A nanobody against phosphoglycolate phosphatase, substitution by substitution

A proline in a loop was the landmark of this site on phosphoglycolate phosphatase from a Hydrogenedentes bacterium. Before it lay a helix bearing aspartates, arginines and a leucine, and after it a polar stretch with two threonines. All structures and binding effects here came from computation, not experiment.

Target sequence: MRLILFDIDGTLTATSDADKDCYDRAFLRAFGVPLPTTDWHAYKHVTDTGIIHEVVEPAWGRPVAISEIEAFESAFLDELMMAFETNPGGFTEVPGACALLSALQKMENVAIALATGGMRKTALFKLSKIGIDGEQLAGGFANDAISRADIARIAAQRTGVQASDIVYVGDGMWDLLTSRELGMRYVGITRESNADRLREAGATALLEDYSDPAAFYAALETAKVPTLP

Starting nanobody: QVQLQESGGGLVQAGGSLRLSCAASGYTFSIKYTGWYRQAPGKEREFVAAIMRDGLAGYADSVKGRFTISRDNAKNTVYLQMNSLKPEDTAVYYCAARLGSGDDTLYWGQGTQVTVSS

The two are predicted to dock like this:
């Protein structure tokens, strides 16, 4: 049994510009303080809850309550809904993502799950706009934990399967680092301009998208746990 | 490039008011938000207030209810109305702007001194 964990933003969905704008507005609306940067590399945990704890708690001088995190999730969903109404064409898939997931769901020796640093409601909203019903998939979300490693573990556990072979599919350095920490094989989805950075960090299987399914299946076979040289 | 010019700082007695202005020039079309930060001697720079292009605003707890941020889009200017000033508000006040998607750079003004005497 092979388990494939998929990140969402930049891996399945291609809404990065709309995402950042909506996130900035939702963050200010919910917490009253500006997000310092949308360069996600600046944060210790590249997850919504991790960023909230890192930015908001020092600014408030107190812990953020679960209800306040939920208010952010609702505000972010509202911003995404308004952005979609204004520009539906800005909510696209990474080429071939929907067809690939459909094909994988038909395989008897493969299980798939979602593992994202995003909140559940907003992640599922974005997937719905590219034709993926994320409610039908096991998943781990920022609602579940601060660290991507814990989110990925929870996603795997929720599949209910015993997998001897786990592949993590993601687009960022944070996905690569999570794969290394957990001992999972890594497939990177990234433009060639960013590929050198991931290769230097130990990535061996990199694709730009899923438009050639045979290349993805080959990547599943050749992917390795990323290790430092 | 975006250039930011602060004005309106000065010396004021406790309980008094000041209004700071931040005029933006250059490529201002992309500004996502404009904010005010302050730095007292020997302390780290801290957030005061920010306002988005559409008027959505946020405030640090220490100034909420006393300070109001507003914007005049026609003049590309953001204002900070500071009422009920306290000696603890004494600092150099910096205007900062962040551009929209694709540019995460925070552009800073040179700062304006606010001194609140007791």
């Amino acid at each position: 049994m092979r388990l494939i964990l998929f990140d969402i933003d930049g891996t399945l969905t291609a809404t990065s510009d709309a995402d950042k704008d909506c996130y900035d507005r939702a963050f200010l609306r919910a917490f009253g303080v500006p997000l310092p940067t949308t360069d996600w590399h600046a944060y210790k945990h590249v997850t919504d809850t991790g960023i909230i704890h890192e930015v908001v708690e020092p600014a408030w001088g107190r812990p953020v309550a679960i209800s306040e995190i939920e208010a952010f999730e609702s505000a972010f969903l509202d911003e995404l809904m308004m952005a979609f109404e204004t520009n539906p064409g800005g909510f696209t898939e990474v080429p071939g993502a929907c067809a690939l997931l459909s094909a994988l769901q038909k395989m008897e020796n493969v299980a798939i799950a979602l593992a994202t640093g995003g909140m559940r409601k907003t992640a599922l909203f974005k997937l719905s706009k590219i034709g993926i019903d994320g409610e039908q998939l096991a998943g781990g979300f920022a609602n579940d934990a601060i660290s991507r490693a814990d989110i990925a573990r929870i996603a795997a556990q929720r599949t209910g399967v015993q997998a001897s072979d786990i592949v993590y599919v993601g687009d960022g350095m944070w996905d690569l680092l999570t794969s290394r920490e957990l001992g999972m094989r890594y497939v990177g989805i990234t433009r060639e301009s960013n590929a050198d950075r991931l290769r230097e960090a130990g990535a061996t299987a990199l694709l730009e998208d899923y438009s050639d399914p045979a290349a993805f299946y080959a990547a599943l076979e050749t992917a390795k746990v990323p290790t430092l040289p | 490039q975006v250039q930011l010019q602060e004005s309106g700082g000065g010396l004021v007695q406790a309980g008094g008011s000041l209004r700071l202005s931040c005029a933006a020039s250059g490529y201002t079309f992309s500004i996502k938000y404009t904010g005010w930060y302050r730095q007292a001697p020997g302390k780290e720079r801290e957030f005061v207030a920010a306002i988005m292009r559409d008027g959505l605003a946020g405030y640090a707890d220490s100034v909420k209810g006393r300070f109001t941020i507003s914007r005049d889009n026609a003049k590309n200017t953001v204002y900070l109305q500071m009422n009920s000033l306290k000696p603890e508000d004494t600092a150099v006040y910096y205007c900062a702007a962040r551009l929209g998607s694709g540019d995460d750079t925070l552009y800073w003004g040179q700062g304006t001194q606010v001194t609140v005497s007791s």

Numbering ran sequentially along each chain, with no antibody scheme. Every substitution was in the binder, and each mutant was compared with the parent, the best design up to that point.

G58A and D104S came first. Gly58 in CDR2 grazed target Leu28 and Gly32, while Asp104 in CDR3 hydrogen-bonded to target Thr37, Thr38 and the Asp39 backbone. Introducing the pair sharply decreased predicted affinity. The mutant could not be placed reliably, and either crowding at 58 or lost hydrogen bonds at 104 might have been responsible.

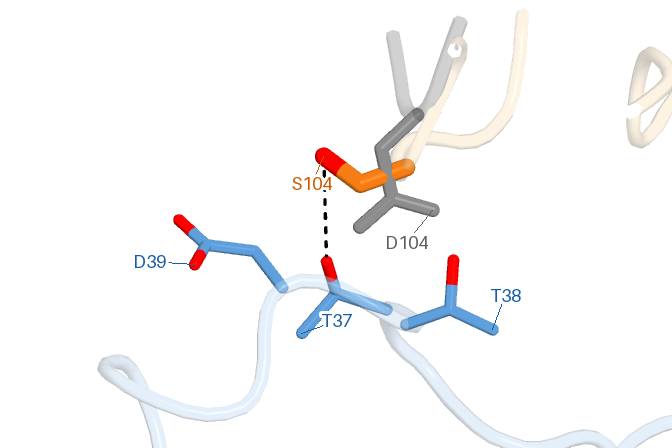
D104S beside target Thr37, Thr38 and Asp39, with the old side chain gray, the new one orange and target residues blue. Throughout, dashed lines are the polar contacts of just the one model drawn; the text follows the consensus of the predictions, so the two can differ.

Y33T and R98S changed CDR1's Tyr33, which rested on the landmark, target Pro34, and CDR3's Arg98, which formed a salt bridge with target Asp24 and hydrogen-bonded to the Leu35 and Pro36 backbone. Carrying both, the binder roughly matched the parent in predicted strength and was not kept. Neither new residue held a steady contact, so the contacts left this tolerance unexplained.

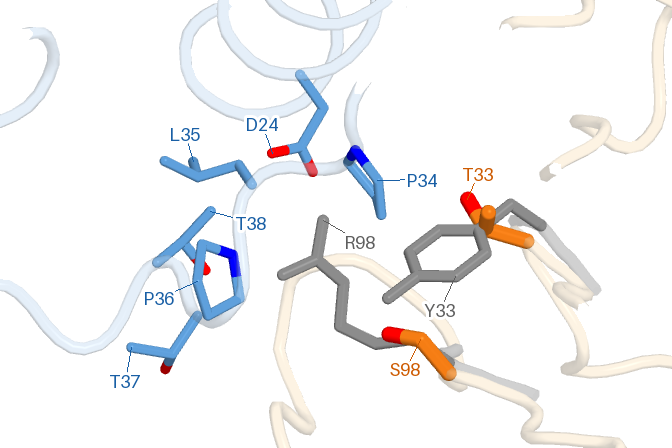
R98S and Y33T near target Asp24 and Pro34 through Thr38.

S101G and L106K altered CDR3, where Ser101 brushed target Asp21 and Leu106 had no lasting contact. The binder bearing them was predicted to stick better and became the parent. Gly101 hydrogen-bonded through its backbone to target Asp21 and Thr38, and binder Asp104 settled against target Asp39. Glycine's flexibility may have allowed a closer fit, though Lys106, still making no steady contact, could also have contributed.

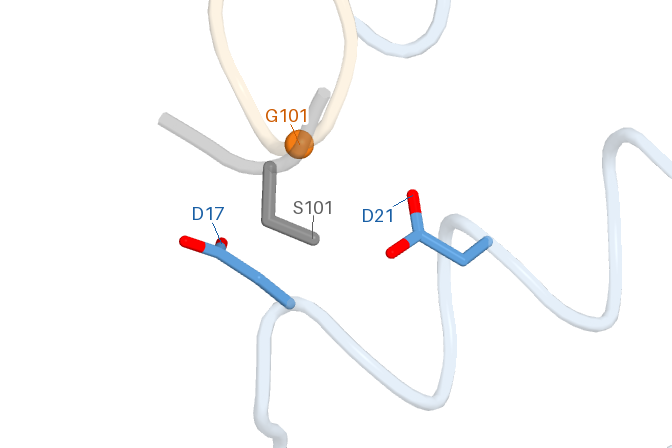
S101G near target Asp17 and Asp21.

G100A added a methyl group to CDR3's Gly100, which made no stable target contact. With it, the binder was expected to bind far less tightly. Ala100 made none either, but binder Asp104 drew away from target Asp39. The loop probably needed a backbone shape that glycine adopts more easily.

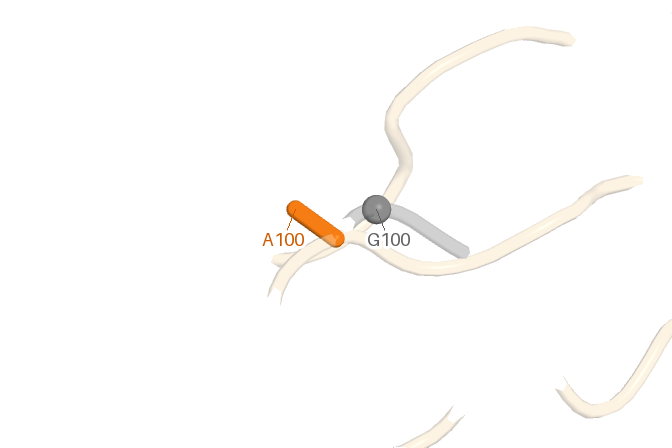
G100A, with no target residue close enough to draw.

A57P replaced a CDR2 alanine that lightly touched target Leu28. The predicted consequence was greatly weakened binding. No dependable arrangement of the complex emerged. Proline restricts the backbone and lacks an amide hydrogen, so it may have distorted this segment.

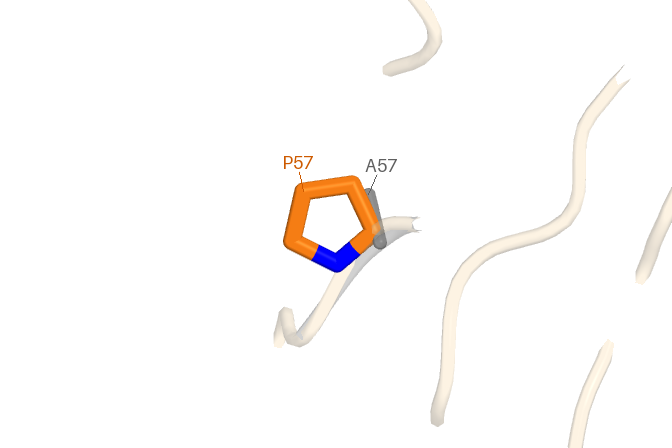
A57P overlaid on the parent's pose, with no target residue close enough to draw.

L56F enlarged CDR2's Leu56, which lay against target Arg25 and Leu28. Introducing it greatly reduced predicted affinity. The binder's position became uncertain, suggesting that this patch of helix needed leucine's shape and not simply a hydrophobic group.

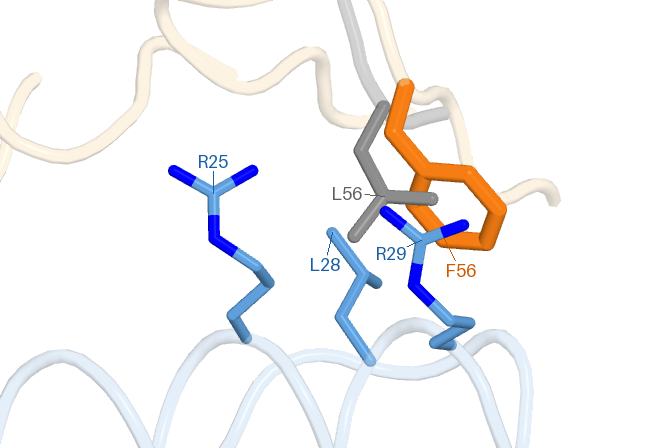
L56F beside target Arg25, Leu28 and Arg29.

R98K exchanged Arg98, then bonded to target Asp24 and the Leu35 backbone, for another cation. Carrying it, the binder formed a weaker predicted interaction than the parent. Lys98 kept the salt bridge, but both it and binder Tyr33 lacked the parent's hydrogen bonds to Leu35. Arginine's broader guanidinium group may have served both partners better, although the earlier tolerance of R98S with Y33T argued against a strict requirement.

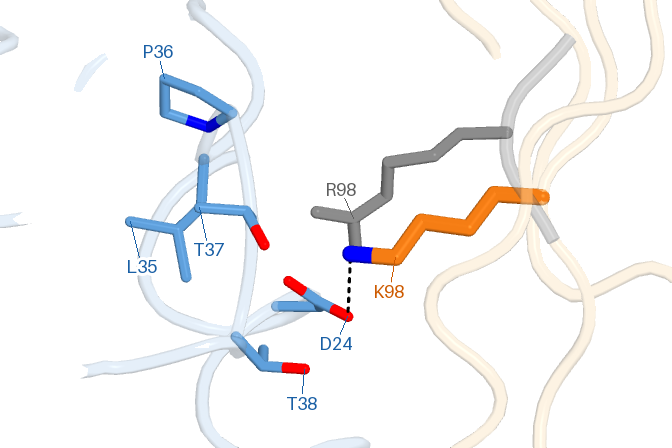
R98K near target Asp24 and Leu35 through Thr38.

Y33T and G58I changed Tyr33, which met target Pro34 and the Leu35 backbone, and Gly58, beside target Leu28 and Gly32. The binder bearing them was predicted to stick far worse. It found no convincing placement. Because Thr33 had been tolerated in another combination, the bulk of Ile58 was the likelier cause.

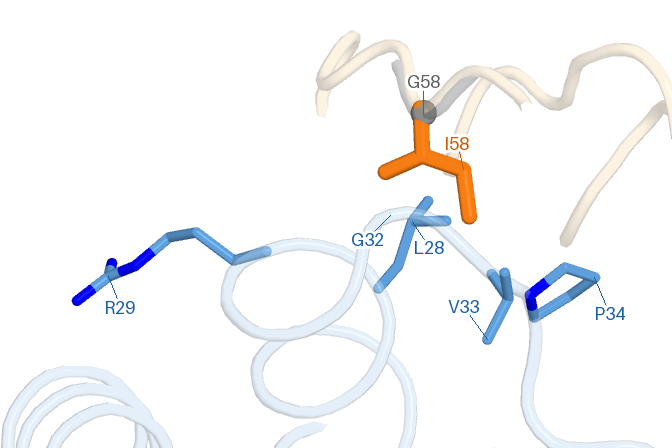
G58I overlaid on the parent's pose, near target Leu28, Arg29 and Gly32 through Pro34.

D104P replaced Asp104, which hydrogen-bonded along target Thr37 to Asp39 while sitting close to the like charge of Asp39. With proline there, the binder was expected to bind much less tightly. The complex was poorly defined. Proline removed any repulsion, but probably at the cost of the hydrogen bonds and the loop's shape.

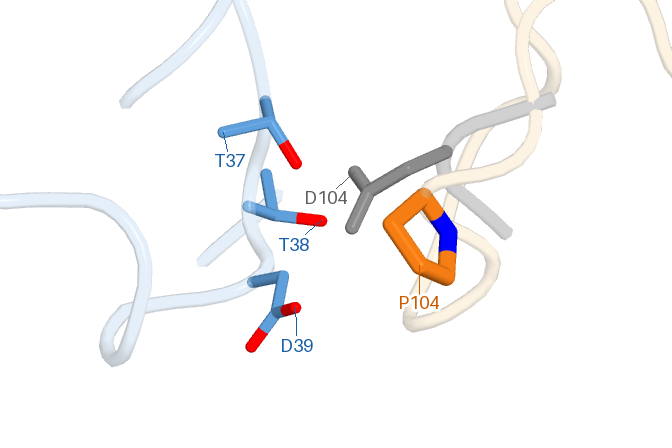
D104P beside target Thr37, Thr38 and Asp39.

Y33F and L56I removed Tyr33's hydroxyl, near target Pro34 and Leu35, and reshaped Leu56, on target Arg25 and Leu28. The computed consequence was severely weakened binding. No trustworthy pose remained. Isoleucine branches nearer the backbone and, like phenylalanine, may have fitted poorly at 56, though this mutant did not separate the two changes.

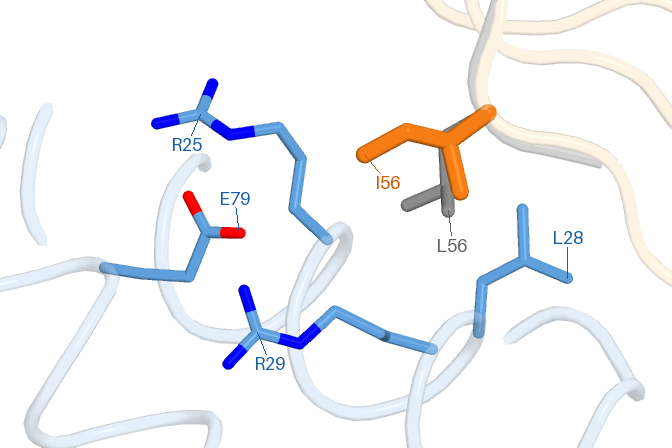
L56I overlaid on the parent's pose, near target Arg25, Leu28, Arg29 and Glu79.

G101T and D104M replaced Gly101, whose backbone bonded to target Asp21 and Thr38, and Asp104, the partner of target Thr37 to Asp39. Introducing them cut predicted affinity steeply. The binder could not be located with confidence. Threonine may have constrained the loop, and methionine was poorly suited to aspartate's hydrogen bonds.

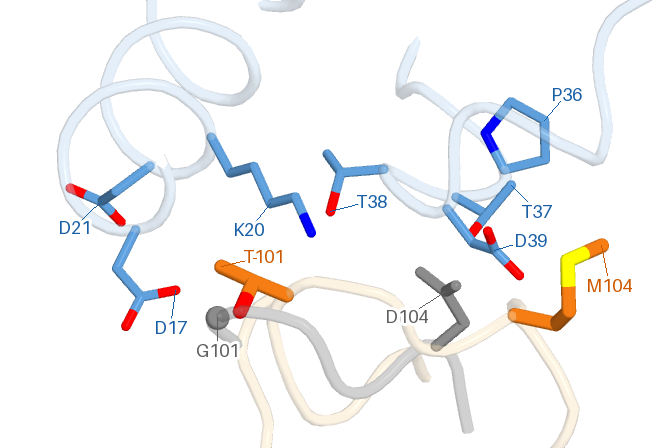
G101T and D104M near target Asp17, Lys20, Asp21 and Pro36 through Asp39.

Y33F and G102S changed Tyr33, on target Pro34 and the Leu35 backbone, and CDR3's Gly102, which skimmed target Asp17, Lys20 and Thr38. Carrying both, the binder formed a stronger predicted interaction and became the parent. Phe33 gave up the hydrogen bond but nestled against target Asp24, Leu28 and Pro34, while Ser102 had no steady partner. Binder Met52 left target Asp24, and binder Asp104 moved off target Asp39. The ring's broader packing plausibly helped, though neither substitution was tested alone. This also made L56I the likelier culprit in the earlier Y33F pairing.

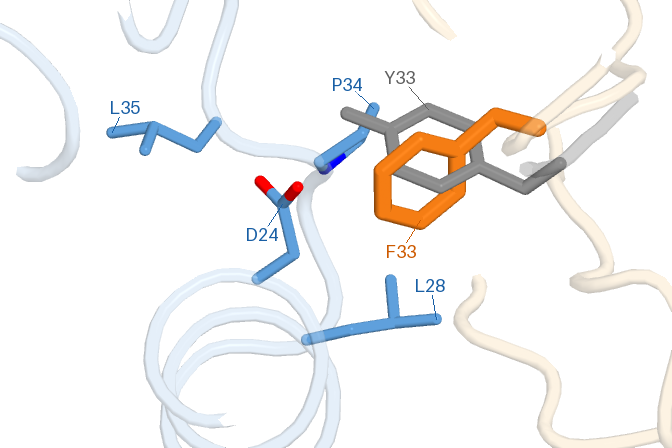
Y33F among target Asp24, Leu28, Pro34 and Leu35.

G58Q put a long polar side chain on Gly58, at the edge of target Leu28 and Gly32. The binder bearing it was predicted to stick much worse. Again no reliable complex formed. This lone substitution, together with the alanine and isoleucine mutants, suggested there was little room for a side chain.

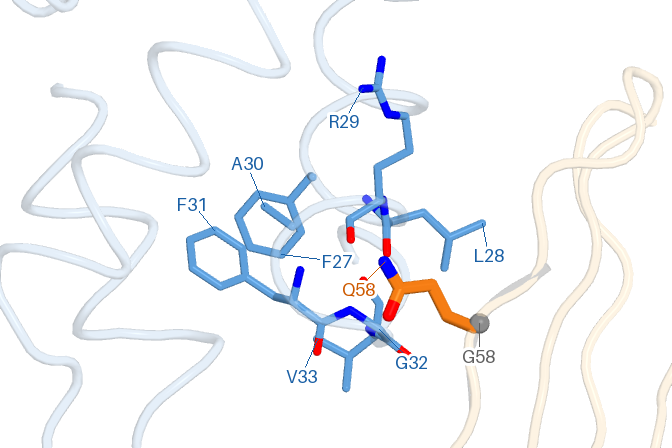
G58Q overlaid on the parent's pose, near target Phe27 through Val33.

G58R and Y59F changed the same glycine and CDR2's Tyr59, which shared a backbone-to-backbone hydrogen bond with target Gly32. With these, the binder was expected to bind far less tightly. It took a different pose, in which Arg58 formed a salt bridge with target Glu79, leaned on Met82 and approached the like charge of Arg25. Phe59 had no steady contact. Arginine probably could not fit the original arrangement.

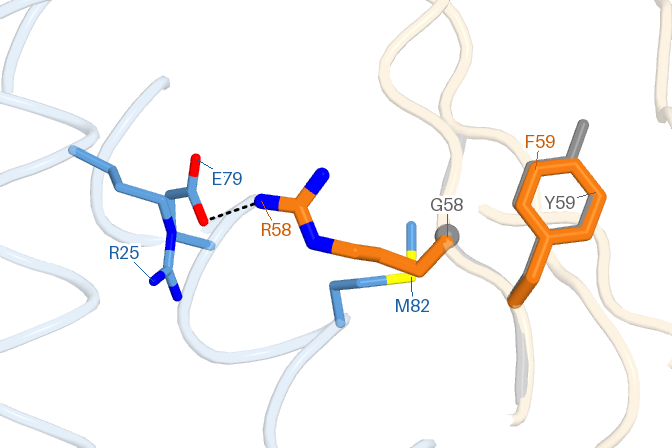
G58R and Y59F near target Arg25, Glu79 and Met82, with the parent overlaid on the new pose.

F29S replaced CDR1's Phe29, which had no persistent target contact. The predicted consequence was strengthened binding, and this mutant became the parent. Ser29 also stayed clear of the target, but binder Lys32 now lay against target Asp24, and binder Asp104 lost its bond to the Asp39 backbone. The effect was presumably indirect, perhaps a resettling of CDR1.

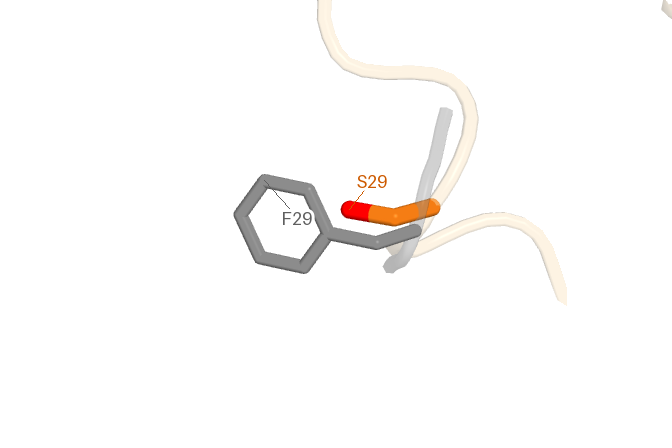
F29S, with no target residue close enough to draw.

R98E and D104A replaced Arg98, paired with target Asp24 and the Leu35 backbone, and Asp104, bonded to target Thr37 and Thr38. Introducing them greatly lowered predicted affinity. Both new residues only grazed the target loop, and binder Lys32 lost its salt bridge to target Asp21. A negative charge near Asp24 and the missing threonine bonds could each have hurt.

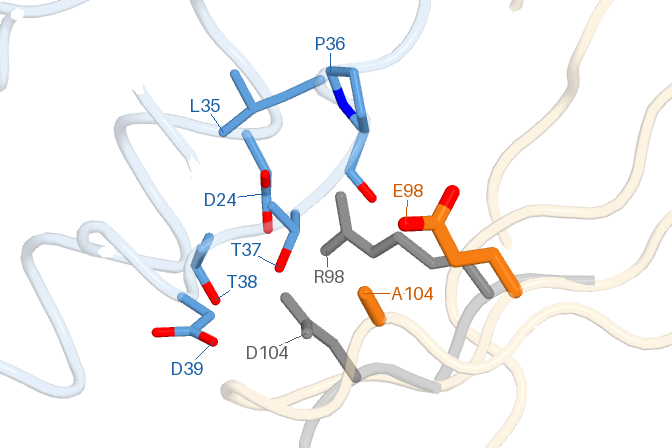
R98E and D104A near target Asp24 and Leu35 through Asp39.

K32G and D104N changed CDR1's Lys32, salt-bridged to target Asp21 and Asp24, and Asp104, on target Thr37 and Thr38. Carrying them, the binder formed a far weaker predicted interaction. Asn104 preserved the threonine hydrogen bonds, and binder Gly101 and Ser102 gained bonds to target Asp21 and Asp17, respectively. However, Gly32 held no steady contact, and binder Phe33 slipped off target Asp24 and Leu28. Losing the lysine was therefore the likelier cause.

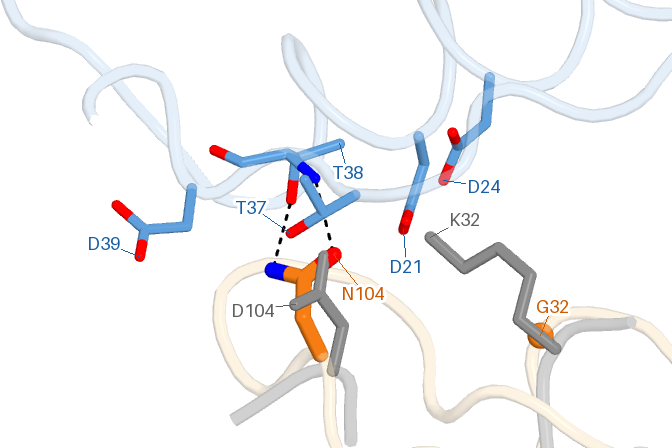
K32G and D104N near target Asp21, Asp24 and Thr37 through Asp39.

The best design carried F29S, Y33F, S101G, G102S and L106K. It was predicted to bind far better than the starting nanobody, with moderate confidence in the modelled interface.

Final nanobody: QVQLQESGGGLVQAGGSLRLSCAASGYTSSIKFTGWYRQAPGKEREFVAAIMRDGLAGYADSVKGRFTISRDNAKNTVYLQMNSLKPEDTAVYYCAARLGGSDDTKYWGQGTQVTVSS

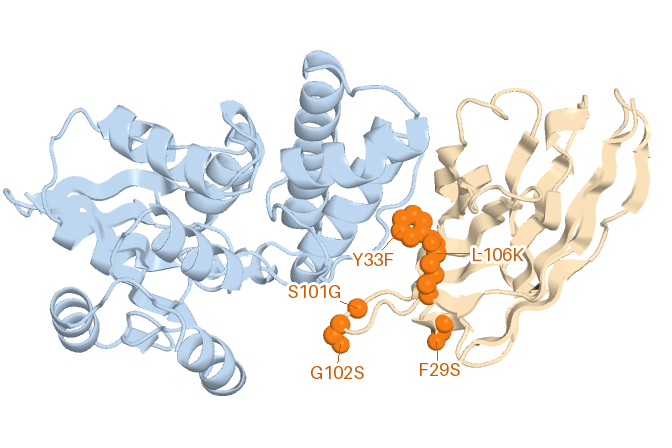
The whole final complex, with the target pale blue, the binder pale orange and side chains differing from the start as orange spheres.

The predictions favored a binder with positive charge facing target Asp21 and Asp24, supplied by Lys32 and by Arg98, which outperformed lysine at that position. They favored a hydrophobic middle, with binder Phe33, Phe47 and Ala50 around target Pro34, and Met52 and Leu56 against target Arg25 and Leu28. Around it, binder Asp54 paired with target Arg25, the Tyr59 backbone bonded to target Gly32, and Asp104 provided a short polar partner for target Thr37 and Thr38. Glycine was preferred at binder 58 and 100, and probably at 101, as was serine over phenylalanine at 29. The changes to avoid were any side chain at 58, proline at 57 or 104, reshaping Leu56 and, less certainly, removing the charge at 32, reversing it at 98 or making 104 nonpolar.